# A nanobody against L-2,4-diaminobutyric acid acetyltransferase

The site on this enzyme from Anaerotignum posed a problem of mixed chemistry. Loops carrying aspartates, an arginine, a proline and a phenylalanine lay beside a helical patch of isoleucines. Nonpolar surfaces generally gain from being covered, whereas charged groups pay for losing their water unless a partner replaces it, and a single nanobody (VHH) face had to accommodate both. All structures and binding outcomes described here were computed, not measured.

Target sequence: MMKGGNVLYIRPLEEGDIKTVREILAQGAPFVASYNNYIYWMLGKYFPSTCLVAEKNGQIIGYIGALLSMEKQKIFVWQIAVNSNERGQQIGRRLLENIMTAAKKMGIDELEIAIDDDNIICQCMVKKLVQDLEGTITEKEKYKDEGFRETVYCVFIGKNQ

Starting nanobody: EVQLQESGGGLVQAGGSLRLSCAASGSTFTRLLGGWYRQAPGKQREVVAVITLSGRPRYVDSVKGRFTISRDNAKNTVYLQMNSLKPEDTAVYYCNVVIDRGDVTEEWGKGTLVTVSS

A model of the two together, with the target as the first chain:
């Protein structure tokens, strides 16, 4: 159930957010890992257009980390995580929508999204969003290592969107 | 509607064991993933373990080797065997399932308290 009065604000990751982002990522285990501070500092510094946080009432409650390819032709969505007390409020979808909007502004129509094979909620959210945007989603490859079993999905957003 | 009921919590001495059970009621769904989460006082809820329909378990590092998640599909129940308990395992433990009832949704139990005394 959505509540009025509390506006969700999505903005680039800042250095001051990193502690909270790492805590949110830890809550996403086993589907995502929380890495050291340096990784998120680097992502915020070098990928500010695709590493975003969701803020509500001055609190960081969600994070999406995505990388822009060297040729700037693809965006790779690496991590999506939402504070466990805020799940079910479509914050992850809102974060991904912001990445897709950023992609359109950059002239990028292809995204790759890595999702743990057991993360059914995330898989379904992505598939529904792509369907709502009249895009396509296919499996590109699978990755298995060190306790992760992930599928990388290739998503086309469509040029007439 | 789907209801989840946890049981098996209680007070236990450090080094002891408890077995949590989570029974799901409601006959019009397919349970895709089962899990146990916990929330200590003043802390955020965190995942403990998850198990897929096929029975593949996953654990957070802090419980690996001590806790075992399992499921009995015939009884529509998910279990968490907790061994070598530590005071830092003290929390309310919540059952969680991902189910298919036309849409894929996440359902939560009411929680069961586990207290590990030093």
């Amino acid at each position: 159930m959505m509540k009025g009065g509390n506006v969700l604000y999505i903005r680039p990751l800042e250095e001051g957010d990193i502690k909270t982002v790492r805590e949110i990522l830890a809550q996403g285990a086993p589907f995502v890992a929380s890495y050291n501070n340096y990784i998120y500092w680097m992502l915020g510094k070098y990928f500010p257009s695709t590493c975003l946080v969701a803020e509500k009432n001055g609190q960081i409650i969600g994070y999406i980390g995505a990388l822009l390819s060297m040729e700037k032709q693809k965006i790779f969505v690496w991590q999506i995580a939402v504070n466990s007390n805020e799940r079910g409020q479509q914050i992850g979808r809102r974060l991904l929508e912001n990445i897709m909007t950023a992609a359109k502004k950059m002239g990028i129509d292809e995204l790759e999204i890595a999702i743990d094979d057991d993360n059914i909620i995330c898989q379904c959210m992505v598939k529904k969003l792509v369907q709502d945007l009249e895009g396509t989603i296919t499996e590109k490859e699978k990755y298995k290592d060190e306790g992760f079993r992930e599928t990388v999905y290739c998503v086309f957003i469509g040029k007439n969107q | 509607e789907v209801q989840l009921q946890e049981s098996g919590g209680g007070l236990v001495q450090a080094g002891g064991s408890l077995r949590l059970s989570c029974a799901a009621s409601g006959s019009t769904f397919t349970r895709l993933l089962g899990g146990w989460y916990r929330q200590a006082p003043g802390k955020q809820r965190e995942v403990v373990a998850v198990i897929t329909l096929s029975g593949r378990p996953r654990y957070v590092d802090s419980v690996k080797g001590r806790f075992t998640i399992s499921r009995d599909n015939a009884k529509n129940t998910v279990y968490l065997q907790m061994n070598s308990l530590k005071p830092e395992d003290t929390a309310v433990y919540y059952c969680n399932v991902v189910i298919d009832r036309g849409d894929v949704t996440e359902e939560w139990g009411k929680g069961t308290l586990v207290t590990v005394s030093s």

Residues were numbered sequentially along each chain, not by an antibody scheme. Each variant carried one mutation in the template, meaning the best design up to that point, and was compared with it.

In the starting model, the binder's CDR1 set Leu32 against target Ile120 and Leu33 against target Phe31. In CDR2, Arg56 formed a salt bridge with target Asp118, and Arg58 bridged to both Asp116 and Asp118. CDR3 laid Val98 and Val104 on the helical patch and paired Glu106 with target Arg87.

## CDR1, CDR3 and the nonpolar patch

Arg31Ile left the nanobody a stronger predicted binder. Neither the arginine nor the isoleucine at this CDR1 position made a steady contact with the target, and the only change elsewhere was that binder Thr52 stopped packing against target Asp118. The contacts therefore did not explain the gain. This variant became the template.

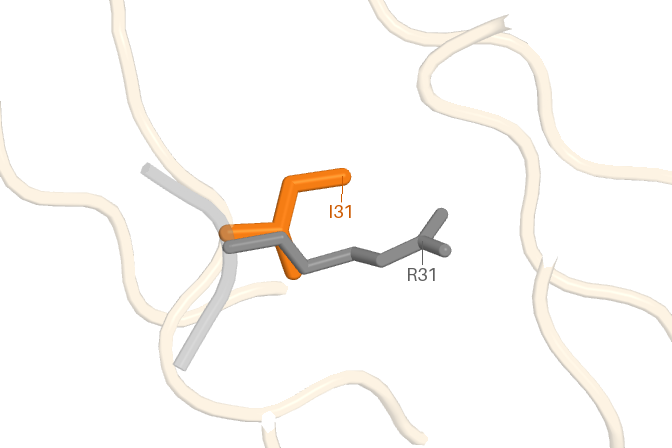
Arg31Ile, with the old side chain in gray and the new one in orange; target residues, blue in these close-ups, were too distant to be drawn. Here and below, any dashes link polar atoms that lie close in one sampled model; the description keeps to bonds found in a majority of the models.

Val98Pro weakened predicted binding to the target. In the template, this CDR3 valine rested on target Ile120 and Ile121, a natural match of branched hydrocarbons. With proline, the complex could not be modelled with confidence. Proline is also nonpolar, but it restricts the backbone and has no amide hydrogen, so it may have distorted the base of CDR3. The template kept its valine.

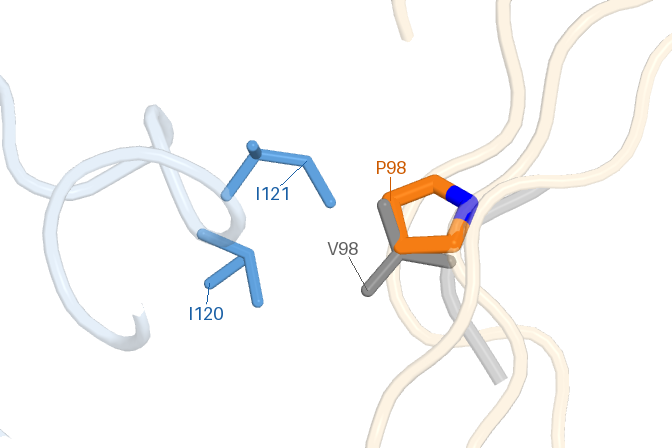
Val98Pro, shown with target Ile120 and Ile121.

The Leu33Arg variant's predicted binding fell far short of the template's. The CDR1 leucine had only grazed target Phe31, Asp118 and Ile120, and the arginine variant yielded no reliable bound arrangement. Although an aspartate was nearby, a long, charged side chain was probably a poor fit between the phenylalanine and the isoleucine. Leu33 was retained.

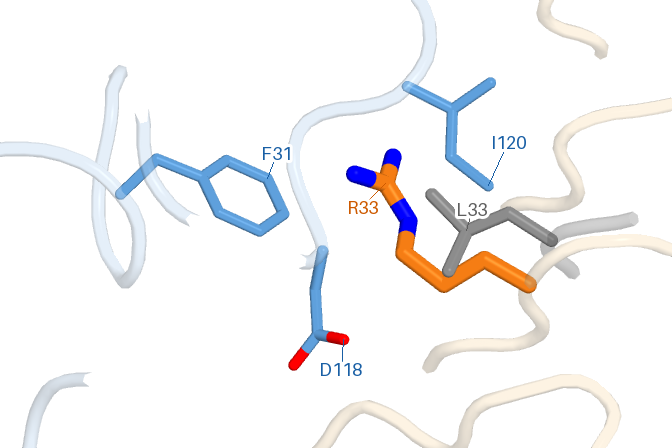
Leu33Arg, shown with target Phe31, Asp118 and Ile120.

## CDR2 and the aspartate pair

The target was predicted to associate more readily with the Arg58Gly variant than with the template. This CDR2 arginine had formed salt bridges with target Asp116 and Asp118 and a hydrogen bond to the backbone of Pro30. Glycine gave these up and only brushed target Ala29 and Pro30.

The binder, however, shifted into a new pose. Its framework Arg45 gained a backbone hydrogen bond to target Asn85, its Val47 settled against target Gln27, and its Thr52 met target Pro30. Removing the bulky side chain may have allowed a better overall fit, while binder Arg56 remained available to pair with both aspartates. The Gly58 design became the template.

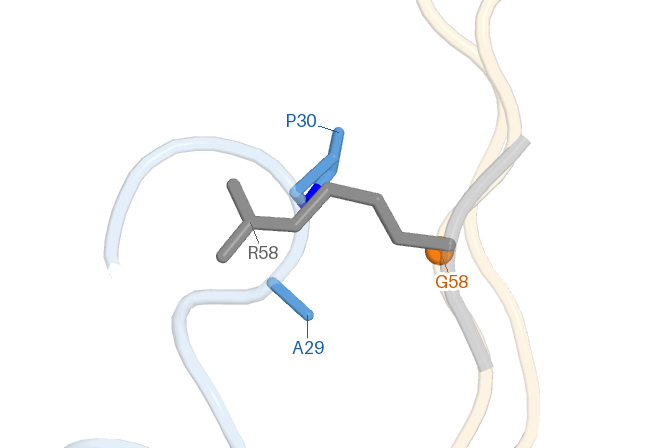
Arg58Gly, with the old binder laid onto the new pose, shown with target Ala29 and Pro30.

In the presence of Arg56Pro, modelled binding appeared greatly diminished. In the template, this CDR2 arginine bridged to target Asp116 and Asp118, despite lying near the like charge of target Arg149. The proline variant could not be placed on the target with any certainty. With Arg58 already gone, the mutation probably left the aspartates without a positive partner, though proline might also have bent the loop. Arg56 stayed.

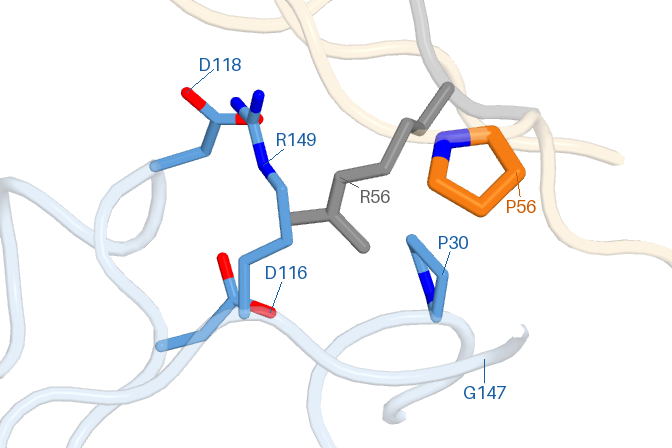
Arg56Pro, with the variant laid onto the earlier design's pose, shown with target Pro30, Asp116, Asp118, Gly147 and Arg149.

The computed effect of Thr52Val was to reduce binding relative to the template. The CDR2 threonine had packed against target Pro30, Phe31 and Asp118 and hydrogen-bonded to Asp118. Valine, similar in shape but with a methyl in place of the hydroxyl, kept the packing on Phe31 and Asp118 and lost both the hydrogen bond and the Pro30 contact.

Elsewhere, binder Tyr37 met target Ser84, binder Val50 met target Pro30, and binder Arg45 exchanged its backbone hydrogen bond to target Asn85 for another hydrogen bond to that residue. These adjustments did not make up the loss, plausibly because a carboxylate was now covered by a side chain unable to bond with it. The threonine was kept.

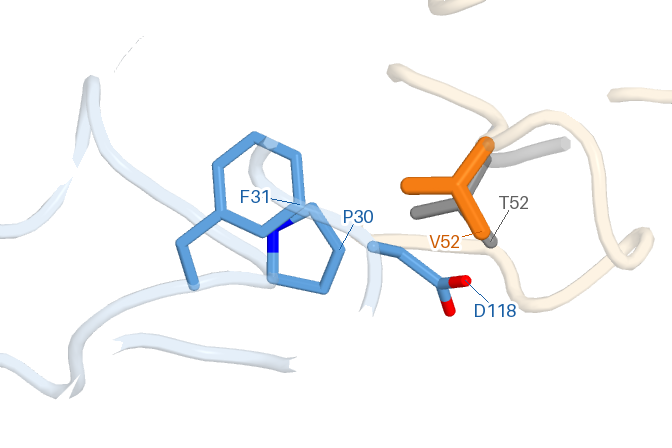
Thr52Val, shown with target Pro30, Phe31 and Asp118.

## Around the helical patch and the proline loop

Leu32Met left the nanobody an about equally good binder in the prediction. Methionine lay against target Ile120, as the CDR1 leucine had. Binder Val104 gained packing on the same isoleucine, while binder Asn96 lost a hydrogen bond to target Arg87. Either nonpolar side chain seemed able to cover this spot, and the template kept leucine.

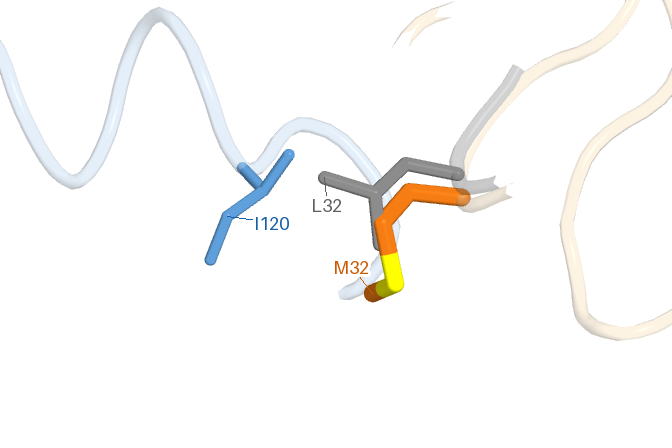
Leu32Met, shown with target Ile120.

Val104Leu left predicted binding essentially unchanged. The CDR3 valine made only a glancing contact with target Ile121, whereas the longer leucine reached target Cys124 and packed against it. That contact brought no evident benefit, and the mutation was not carried forward.

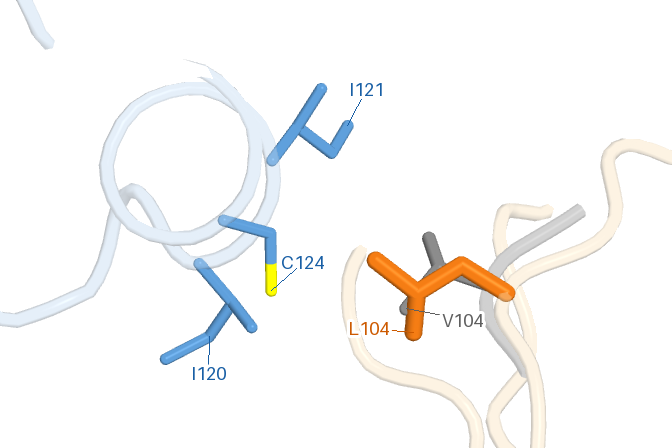
Val104Leu, shown with target Ile120, Ile121 and Cys124.

The Glu106Asp variant's modelled binding paralleled the template's. The CDR3 glutamate had formed a salt bridge with target Arg87; aspartate, one methylene shorter, scarcely reached it. The bridge may have been worth little, as is common for ion pairs that compete with water, or the retained negative charge may have sufficed. Glu106 remained.

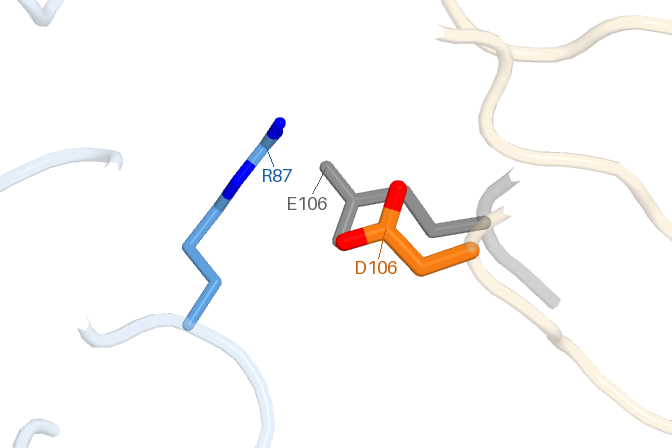
Glu106Asp, shown with target Arg87.

The target was expected to associate about as readily with the Pro57Glu variant as with the template. Both residues at this CDR2 position made only marginal contact with target Pro30. Binder Arg56 gained a hydrogen bond to the backbone of target Gly147, while binder Thr52 lost its packing on Pro30 and binder Asn96 its hydrogen bond to target Arg87. Tolerance of so different a side chain suggested that the target asked little of this position. The template was unchanged.

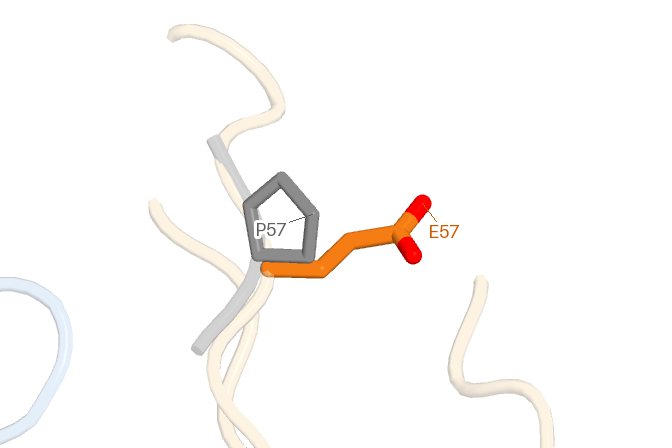
Pro57Glu, with no target residue near enough to be drawn.

## The base of CDR3 and the neighbouring loops

In the presence of Val98Phe, predicted binding appeared enhanced. The CDR3 valine had packed against target Ile121, and phenylalanine kept that contact while extending to target Arg87. An aromatic ring can lie against an arginine's hydrocarbon stem or its flat guanidinium group, so spanning the two residues was a plausible source of the gain. Binder Arg56 was also no longer close to target Arg149, and binder Asn96 lost its hydrogen bond to Arg87. The Phe98 design became the template.

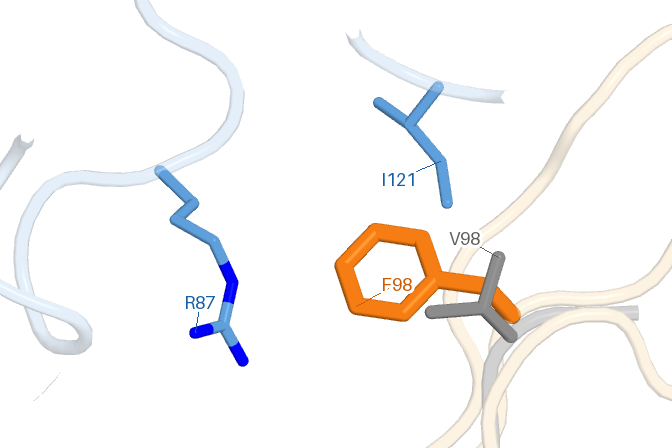
Val98Phe, shown with target Arg87 and Ile121.

Relative to the template, Thr28Ile did essentially nothing to computed binding. Neither side chain at this CDR1 position held a steady contact with the target. Binder Arg56 again came close to target Arg149, with no evident penalty. The mutation was not adopted.

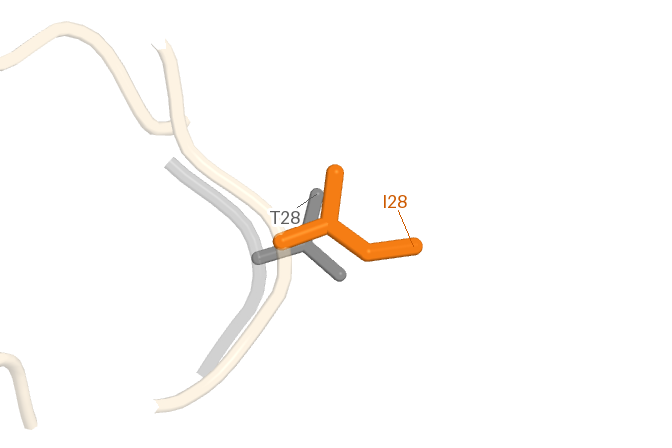
Thr28Ile, with no target residue near enough to be drawn.

Asn96Tyr left the nanobody a much weaker predicted binder. At the base of CDR3, tyrosine touched target Arg87 only lightly, as asparagine had. Its neighbours changed more: binder Tyr37 lost a hydrogen bond to Arg87, and binder Phe98 lost its packing on that residue. The large ring may have disturbed the arrangement around the target arginine. The template kept Asn96.

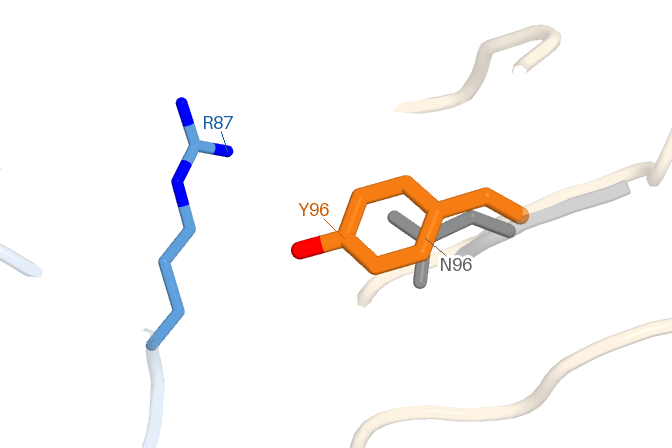
Asn96Tyr, shown with target Arg87.

Ile99Val left expected binding to the target about the same. Although next to Phe98 in CDR3, this position made no lasting contact with the target as either residue, so the loss of one carbon probably had little bearing on the interface. Ile99 was retained.

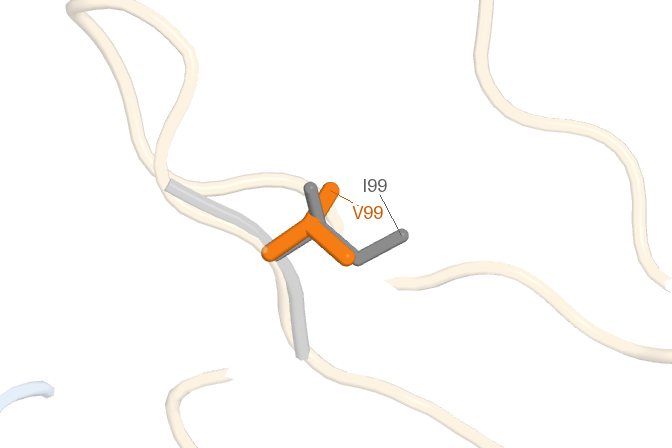
Ile99Val, with no target residue near enough to be drawn.

The Arg56Phe variant underperformed the template in predicted binding by a wide margin. The CDR2 arginine had bridged to target Asp116 and Asp118 and hydrogen-bonded to the backbone of Gly147. Phenylalanine replaced all of this with packing on target Pro30, and binder Thr52 lost its own contact with that proline. Phenylalanine does not constrain the backbone as proline does, so the loss with both pointed to the missing charge and hydrogen-bond donors as the shared cause. Arg56 stayed.

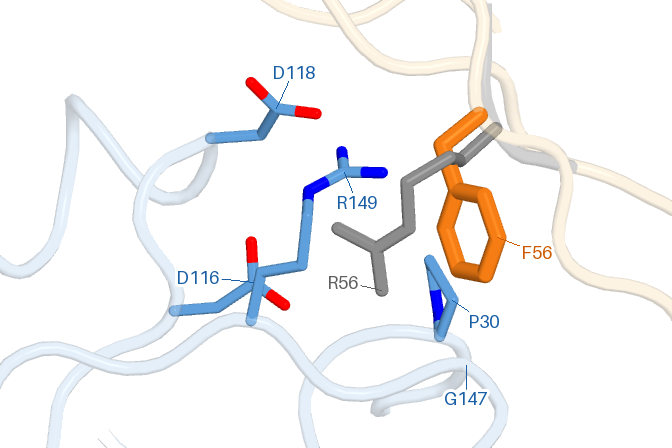
Arg56Phe, shown with target Pro30, Asp116, Asp118, Gly147 and Arg149.

The target was predicted to associate far less readily with the Asn96Leu variant than with the template. The light touch of this CDR3 asparagine on target Arg87 gave way to no steady contact, too small a change to explain so large a loss. Since leucine and tyrosine both fared badly, the position may have needed a small, polar side chain. A direct hydrogen bond was unlikely to be the whole reason, because earlier variants had lost it without harm. The asparagine was kept.

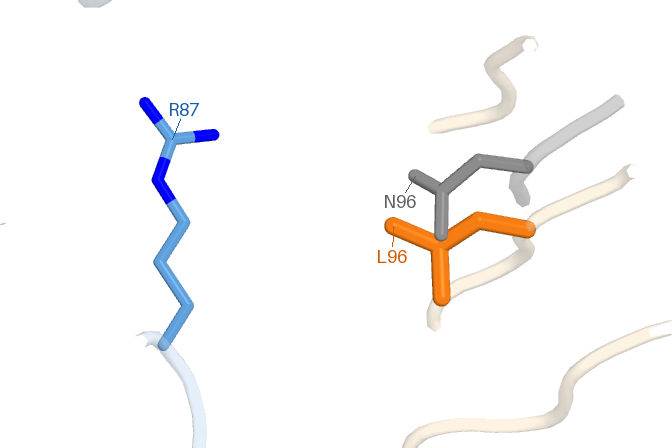
Asn96Leu, shown with target Arg87.

## The assembled interface

The best design overall combined Arg31Ile, Arg58Gly and Val98Phe. It had a confidently modelled interface and was predicted to bind far better than the starting nanobody.

Final nanobody: EVQLQESGGGLVQAGGSLRLSCAASGSTFTILLGGWYRQAPGKQREVVAVITLSGRPGYVDSVKGRFTISRDNAKNTVYLQMNSLKPEDTAVYYCNVFIDRGDVTEEWGKGTLVTVSS

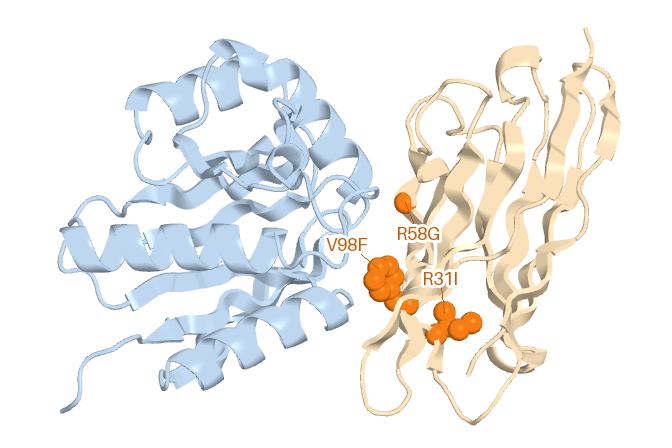
The whole final complex, with the target in pale blue, the binder in pale orange and the side chains that differ from the start as orange spheres.

## What the predictions favored at this site

At target Asp116 and Asp118, the predictions favored a well-placed positive charge supported by hydroxyl groups. Binder Arg56 paired with both aspartates and bonded to the Gly147 backbone, while binder Thr52 and Ser54 hydrogen-bonded to Asp118. More salt bridges were not necessarily better: glycine was preferred to a second arginine at binder position 58, apparently because it permitted a different pose.

At target Arg87 and Ile121, they favored an aromatic ring at binder position 98, with the small, polar Asn96 beside it. Binder Tyr37 and Glu106 also engaged Arg87, although shortening the glutamate was tolerated. The nonpolar patch suited leucine or methionine at binder position 32, against target Ile120, and leucine at position 33, against target Phe31. Isoleucine was preferred to arginine at binder position 31, for reasons the contacts did not reveal, and the substitutions tried at 28, 57, 99 and 104 made little difference.

The changes to avoid, according to the predictions, were removing the binder's charge at 56 or its hydroxyl at 52, and placing arginine at 33, proline at 98, or a larger, more hydrophobic side chain at 96.